# Shaping a nanobody against the signal transduction protein TRAP

Target, bacterial TRAP: MYIVTNRIKMKKGFAEKFAPMFTKGGALQEMKGFIKVETWNIQDIEDNDELHVNMWWETLEDFEVWKNSDAFKQAHNRGDSSKDQGESPMLGSEIVVAKVETTTE

Starting nanobody: QVQLVQSGGGLVQAGGSLRLSCAASVRVSSLLLVGWYRQAPGKQRELVADIDSDGGTDYADSGKGRFTISRDNAKNTVYLQMNRLKPEDTAVYYCHAFYFTGILREAWGQGTQVTVSS

Modelled complex:
Amino acid sequence: MYIVTNRIKMKKGFAEKFAPMFTKGGALQEMKGFIKVETWNIQDIEDNDELHVNMWWETLEDFEVWKNSDAFKQAHNRGDSSKDQGESPMLGSEIVVAKVETTTE
Amino acid sequence: QVQLVQSGGGLVQAGGSLRLSCAASVRVSSLLLVGWYRQAPGKQRELVADIDSDGGTDYADSGKGRFTISRDNAKNTVYLQMNRLKPEDTAVYYCHAFYFTGILREAWGQGTQVTVSS
């Protein structure tokens, strides 16, 4: 079992707004090997918000299938859209992958 | 990348109406959040309105009560209906989307000019 975490830095005030969007029903919850998703609003940060989107997967292969799904296959190529010139609430993100070694109930 | 193609801008007299359209290259219901930002010359880009995957909407104070965001899943399009337009609404309007495919990603439309003459 694996946890894939997206650590998202956001402008202050936006973690609370974004958190529900990741736990609503949708294509993610229907994927093979998906176990659960949970969002963490990281506390004690002064300059920005930080939201962690934690996904539990049975295998990394199942996560990779979702990450590269056909619904977004054309979106993985660079489009001919306008350059991103504006500010969005997202300041940055990174992915951390961990294997669950032990757990207690 | 998700592509967003905008249409519907232009010149209108104060008090008039415009409807902006934003067509997505994927099912619009698969996007986490779709919204409209605007940028007047010399100003920062600001949120106008957004709509989430469940149809929940949020509006900036500048357009509240005059602007309505909506989604047509069959046409893969998000609309911004702008009524009672004021010269202060003159800006380039940008469609924006967040989507999640393992990492949070975003897409911007090409921008459309809205000009409100007094």

The site centres on a hydrophobic surface formed by the target's helices (F18, M21, F22, W66), its strands (I8, V53, M55) and a loop (P89, M90). The nanobody covers it mainly with CDR3, assisted by CDR1, while CDR2 aspartates pair with target K17 and K24. Numbering is sequential along each chain and follows no antibody scheme.

All structures here are computed, and every binding outcome is judged from those models rather than measured. Each variant is built on the current lead, the best design so far, and its substitutions carry forward only if it improves on that lead.

## The rim of the site

The first substitution is T101R, in CDR3, and the variant is predicted to bind about as well as the starting design. Threonine rests against target F72, whereas arginine only grazes target W66, K67, S69 and D70. Binder F100 also picks up target L28, which may offset the loss.

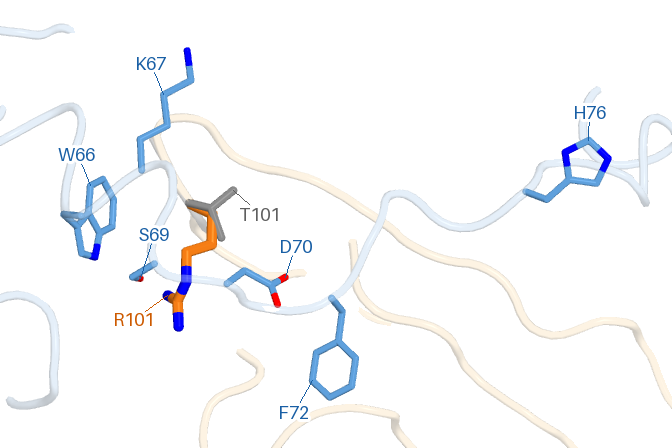
T101R near target W66, K67, S69, D70 and F72, with the old side chain gray, the new one orange and target residues blue. Dashes in these pictures mark polar contacts in a single prediction; the discussion ignores those that don't recur across predictions.

With S53W in CDR2, predicted binding trails that of the current lead. Serine scarcely reaches target K24, while tryptophan hydrogen-bonds to the target K17 backbone and meets F18, P20 and M21. However, the nanobody shifts, and its D50 and D52 lose their salt bridges. Accommodating the ring seems to cost more than it returns.

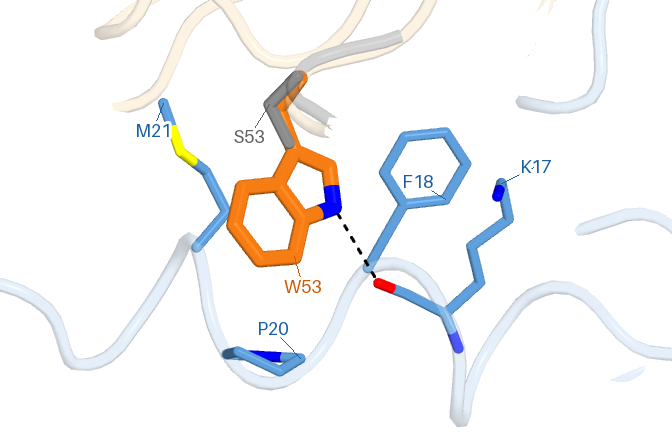
S53W beside target K17, F18, P20 and M21, with the old binder laid onto the new pose.

By the model's reckoning, Y99W+I103V, both in CDR3, is about as good a binder as the current lead. Either aromatic ring at position 99 lies against target F72. The shorter valine at 103 exchanges target N6 and S93 for I95, apparently an even trade.

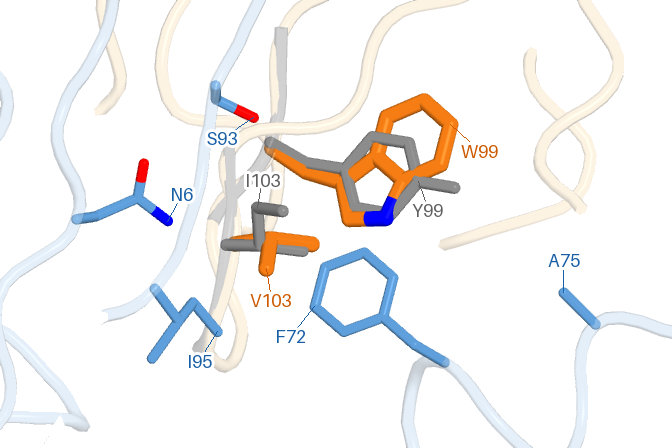
Y99W+I103V with target N6, F72, S93 and I95.

V34I+I103P, in CDR1 and CDR3, comes out about level with the current lead in predicted binding. Neither residue at 34 makes steady contact with the target. Proline at 103 moves to target I95, as valine does, suggesting some freedom at this position. The starting design remains the lead.

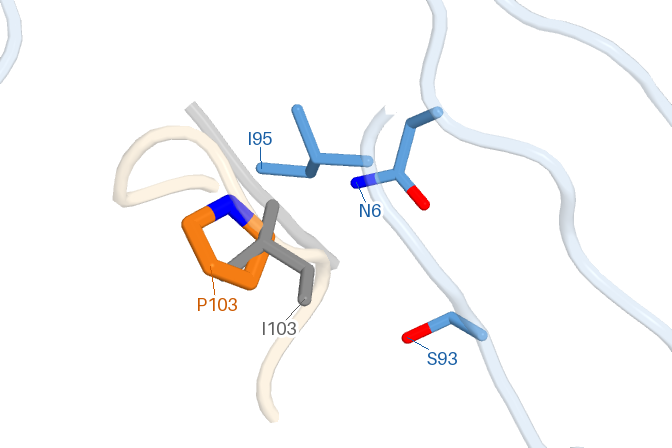
I103P with target N6, S93 and I95.

## The hydrophobic centre

For S30D+F100W, modelled binding surpasses that of the current lead, and both substitutions are kept. In CDR1, position 30 only brushes the target before and after. In CDR3, tryptophan retains phenylalanine's contacts with target F22, V53, M55 and W66, reaches L28 and hydrogen-bonds to N6. A larger ring bearing an NH plausibly suits this nonpolar pocket with its polar edge, although the two substitutions' effects cannot be separated.

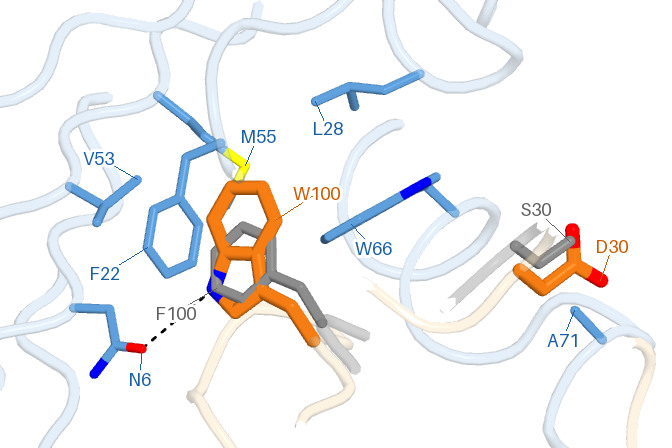
S30D+F100W with target N6, F22, L28, V53, M55, W66 and A71.

The model rates G102N+L104N, in CDR3, a far weaker binder than the current lead. In the lead, G102 skims the target, and L104 nestles among target I8, F22 and M90 while its backbone bonds to N6. The variant cannot be placed reliably. Crowding at 102 or burial of a polar amide at 104 could be responsible.

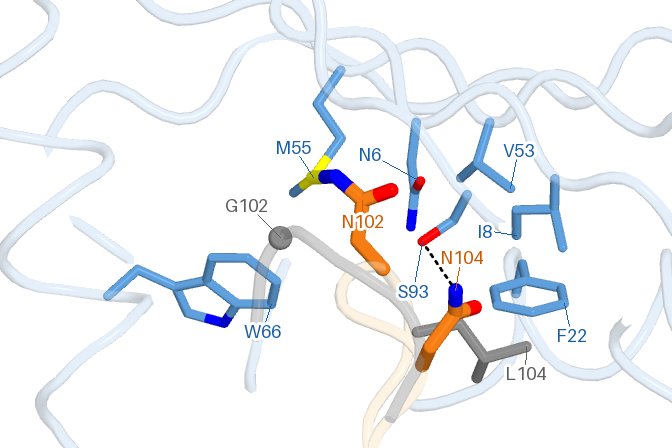
G102N+L104N with target N6, I8, F22 and W66.

T101Q+L104F, also in CDR3, is expected to bind much like the current lead, which stays. Glutamine keeps target F72 and adds hydrogen bonds to S69 and the W66 backbone. Phenylalanine keeps leucine's nonpolar partners, so a ring appears to fit. Binder W100 loses its hydrogen bond to target N6, perhaps cancelling the gains.

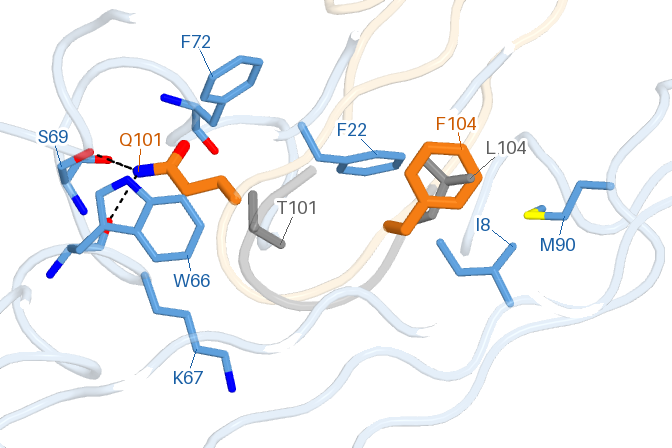
T101Q+L104F with target I8, F22, W66, S69, F72 and M90.

## Around the target helix from K17 to F22

Computed binding by L33F+D50E, in CDR1 and CDR2, falls behind that of the current lead. Phenylalanine adds target K17 to leucine's partners F18 and M21, and glutamate preserves the K17 salt bridge. Elsewhere, binder Y37 leaves target P89 and binder L104 leaves target F22. The larger side chains may disturb neighbouring packing.

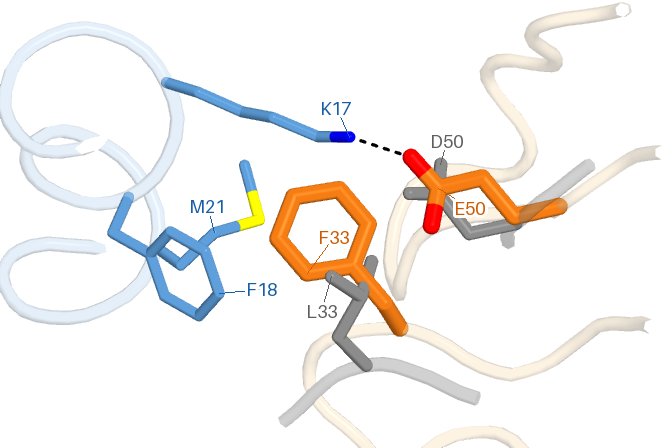
L33F+D50E with target K17, F18 and M21.

L32M, in CDR1, makes a stronger binder by the model's estimate and becomes the current lead. Both side chains lie against target M21 and F22, and binder W108 gains contact with target E87. Flexible, unbranched methionine may fit the helix more closely, but its unchanged partners leave the reason uncertain.

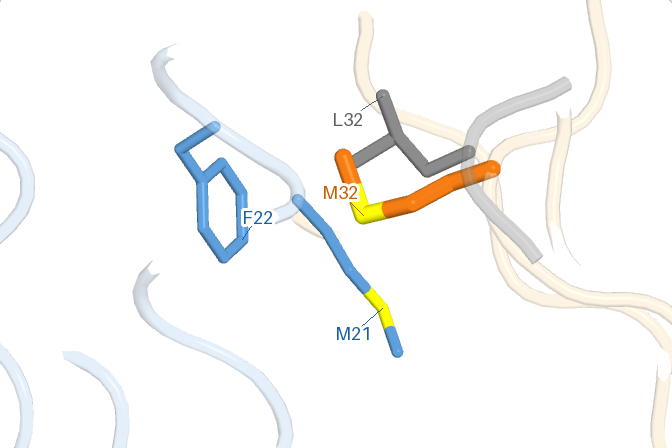
L32M against target M21 and F22.

S53A+L104M, in CDR2 and CDR3, is predicted to bind far more weakly than the current lead. Alanine gives up a marginal contact with target K24. Methionine keeps leucine's nonpolar partners and adds target F18, but the backbone hydrogen bond to target N6 disappears. Binder T101 and W108 also release target F72 and E87, hinting at a wider disturbance.

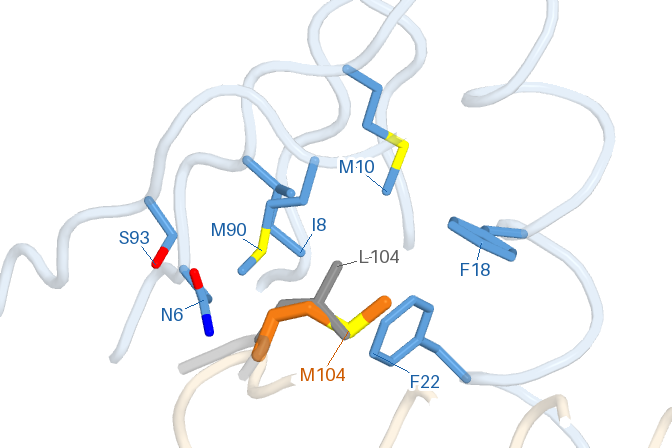
L104M among target N6, I8, F18, F22 and M90.

With L31T in CDR1, modelled binding lags far behind that of the current lead. Leucine only grazes target F72, and threonine only grazes target M21, yet binder I103 loses target N6, S93 and E94. One inference is that L31 helps hold CDR3 in position, so a residue can matter while making little contact itself.

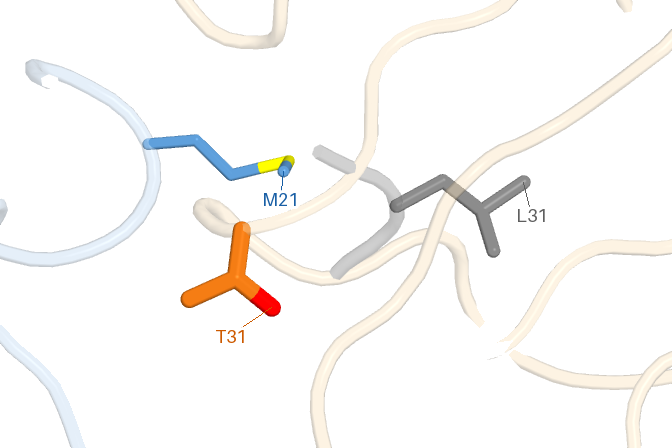
L31T near target M21, with the old binder laid onto the new pose.

## The base of CDR3

By the model's reckoning, F98L is a much weaker binder than the current lead. Phenylalanine spans target F18, P89 and M90, whereas leucine trades P89 for M21. Binder I103 again loses its contacts with the target's strands. The broad ring probably braces the base of CDR3 better than leucine can.

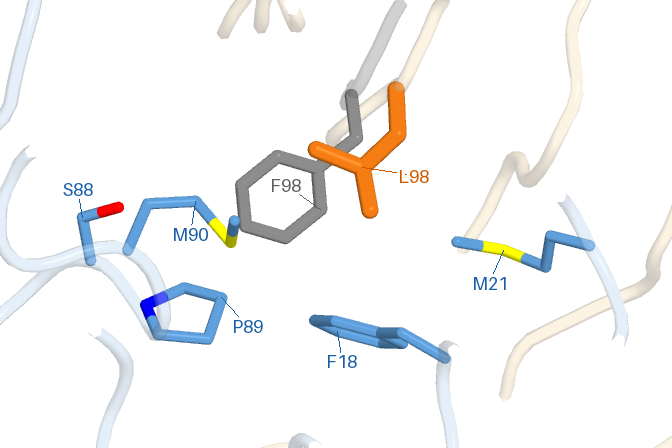
F98L with target F18, M21, P89 and M90.

F98Y+Y99T binds far more weakly than the current lead in the prediction. Tyrosine at 98 hydrogen-bonds to target S88 and the M90 backbone but loses P89. Threonine at 99 lets go of target F72, and binder W100 loses target L28 and W66. The new hydrogen bonds seem unable to repay the lost packing, though either substitution could be the cause.

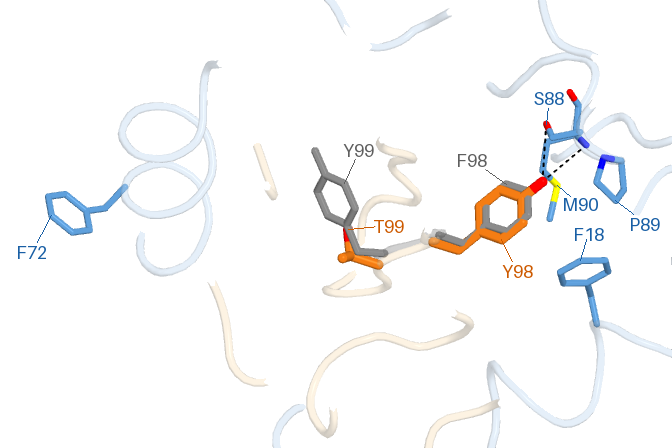
F98Y+Y99T with target F18, F72, S88, P89 and M90.

Predicted binding by F98G+L104I falls far short of the current lead's, and no dependable pose emerges. In the lead, both positions touch target M90. Glycine removes the ring and loosens the backbone, while isoleucine changes the shape presented to target I8 and F22. Either might unsettle CDR3.

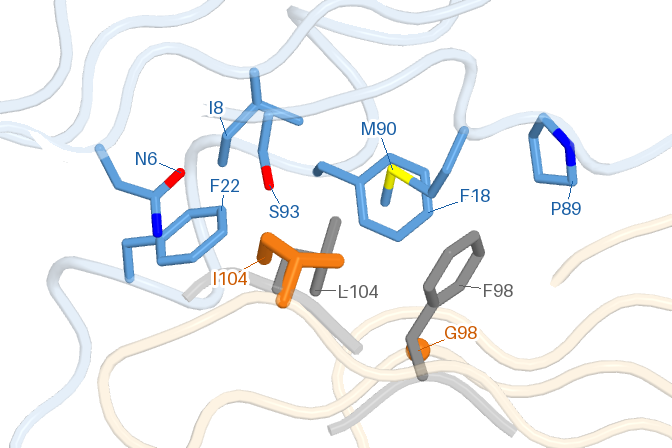
F98G+L104I with target I8, F18, F22, P89 and M90.

## The charged flanks and the surface between them

The model ranks L33N+D54Y a stronger binder than the current lead, and both substitutions carry forward. In CDR1, asparagine keeps leucine's contacts with target F18 and M21. In CDR2, tyrosine gives up a salt bridge to target K24 but still lies against it, hydrogen-bonding to the K24 and G25 backbones. Binder D52 still pairs with that lysine, which may make the second acid dispensable. The pose shifts, bringing binder V2, L47 and H96 against target H76, K17 and P89, respectively. Neither substitution can be credited alone.

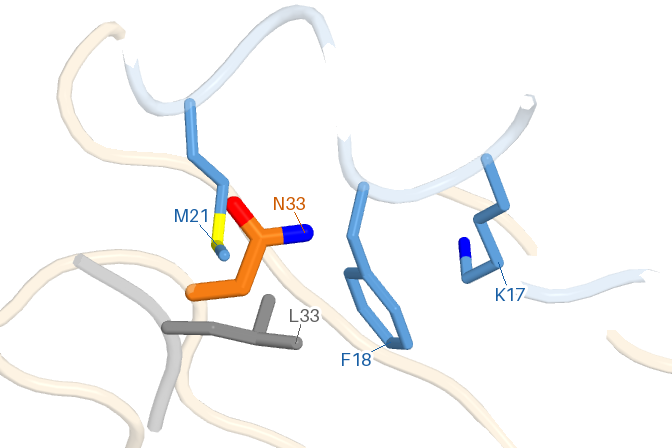
L33N with target K17, F18 and M21.

D50Y+E106F, in CDR2 and CDR3, is expected to bind much more weakly than the current lead. Tyrosine exchanges the salt bridge to target K17 for contact with F14 and P89. Phenylalanine abandons glutamate's hydrogen bond to target S88 and lies among N77, D80, S81 and D84, probably too polar a setting for it. The pose also shifts, drawing binder V26 and D30 off target F72.

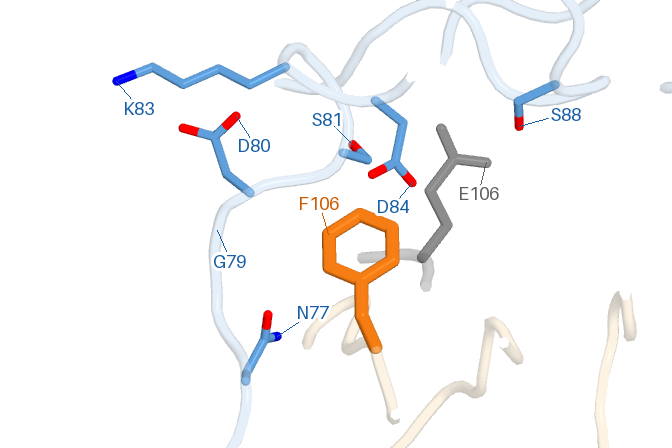
E106F among target N77, D80, S81, D84 and S88.

With L104I alone, computed binding trails the current lead's by a wide margin. Isoleucine still meets target I8, F22 and M90 but loses M21 and the hydrogen bond from its backbone to N6. Branching next to the backbone may distort this part of CDR3. Since the variant containing unbranched methionine also fares poorly, overall shape seems to matter as well.

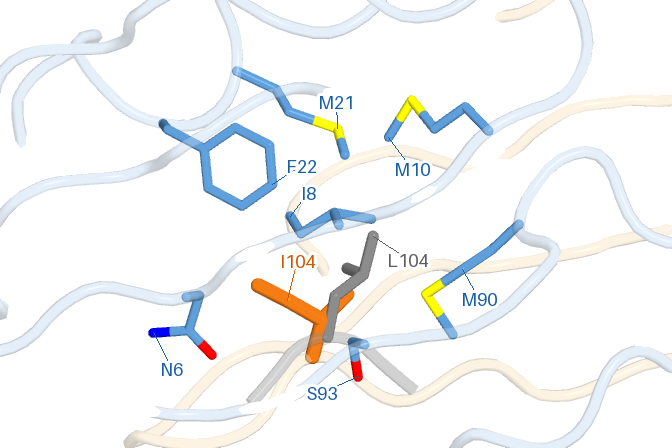
L104I with target N6, I8, M21, F22 and M90.

D52N+T101S, in CDR2 and CDR3, is a far weaker binder than the current lead by the model's estimate. Asparagine removes the remaining charge paired with target K24. Serine removes a methyl group from a residue that now rests against target H76 and N77. Without a trustworthy pose, both explanations remain tentative.

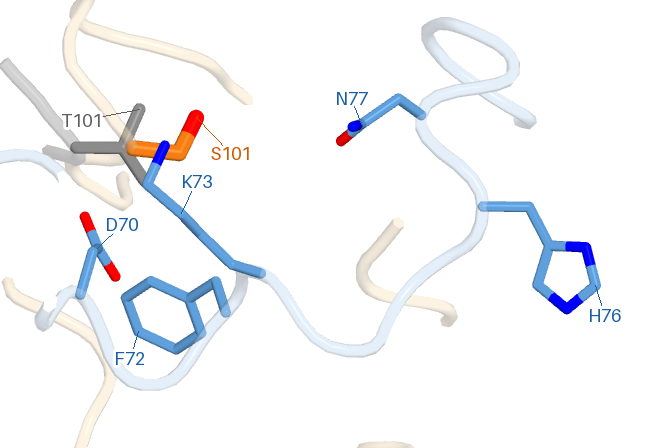
T101S near target F72, H76 and N77.

M32V+W100V, in CDR1 and CDR3, is predicted to bind far more weakly than the current lead, again with no reliable placement. Valine is probably too short to replace methionine against target M21 and F22, or tryptophan in the pocket lined by target L28, V53, M55 and W66.

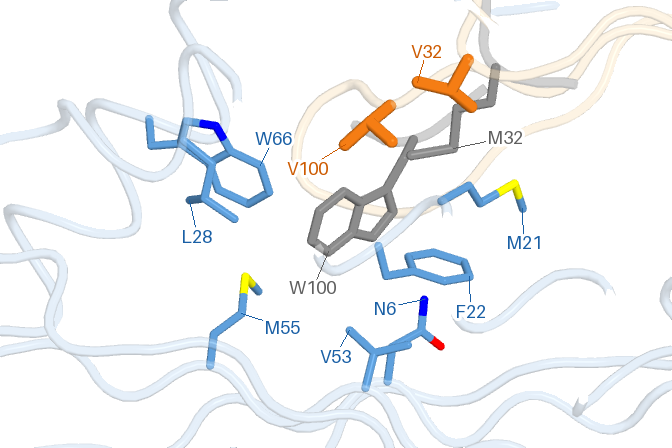
M32V+W100V with target M21, F22, L28, V53, M55 and W66.

## The whole interface

The best design overall carries S30D+L32M+L33N+D54Y+F100W. Its interface is modelled with confidence, and it is predicted to bind far better than the starting nanobody.

Final nanobody: QVQLVQSGGGLVQAGGSLRLSCAASVRVSDLMNVGWYRQAPGKQRELVADIDSYGGTDYADSGKGRFTISRDNAKNTVYLQMNRLKPEDTAVYYCHAFYWTGILREAWGQGTQVTVSS

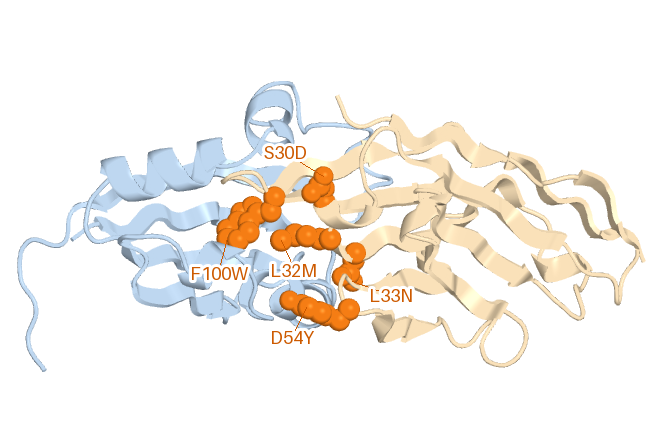
The final complex, with the target pale blue, the binder pale orange and the substituted side chains as orange spheres.

The predictions favor a closely fitted hydrophobic CDR3: tryptophan at 100 in the pocket around target V53, M55 and W66, phenylalanine at 98 between target F18 and P89, and leucine at 104 against target I8, F22 and M90. Phenylalanine is also tolerated at 104, at least alongside T101Q. In CDR1, they favor methionine at 32 against target M21 and F22, with leucine retained at 31.

Around this centre, the preferred design keeps acids at binder 50, 52 and 58 facing target K17 and K24, glutamate at 106 bonded to target S88, and an aromatic ring at 99 on target F72. Tyrosine at binder 54 is favored together with asparagine at 33. Positions 101 and 103 accept some variety in the earlier leads.

The models argue against shrinking the rings at binder 98 to 100, placing isoleucine at 104 or forcing tryptophan in at 53. Paired substitutions also caution against asparagine or methionine at 104, and against replacing G102, D50, D52 or E106. On this target, an added contact appears worthwhile only when the central packing survives and both lysines keep an acidic partner.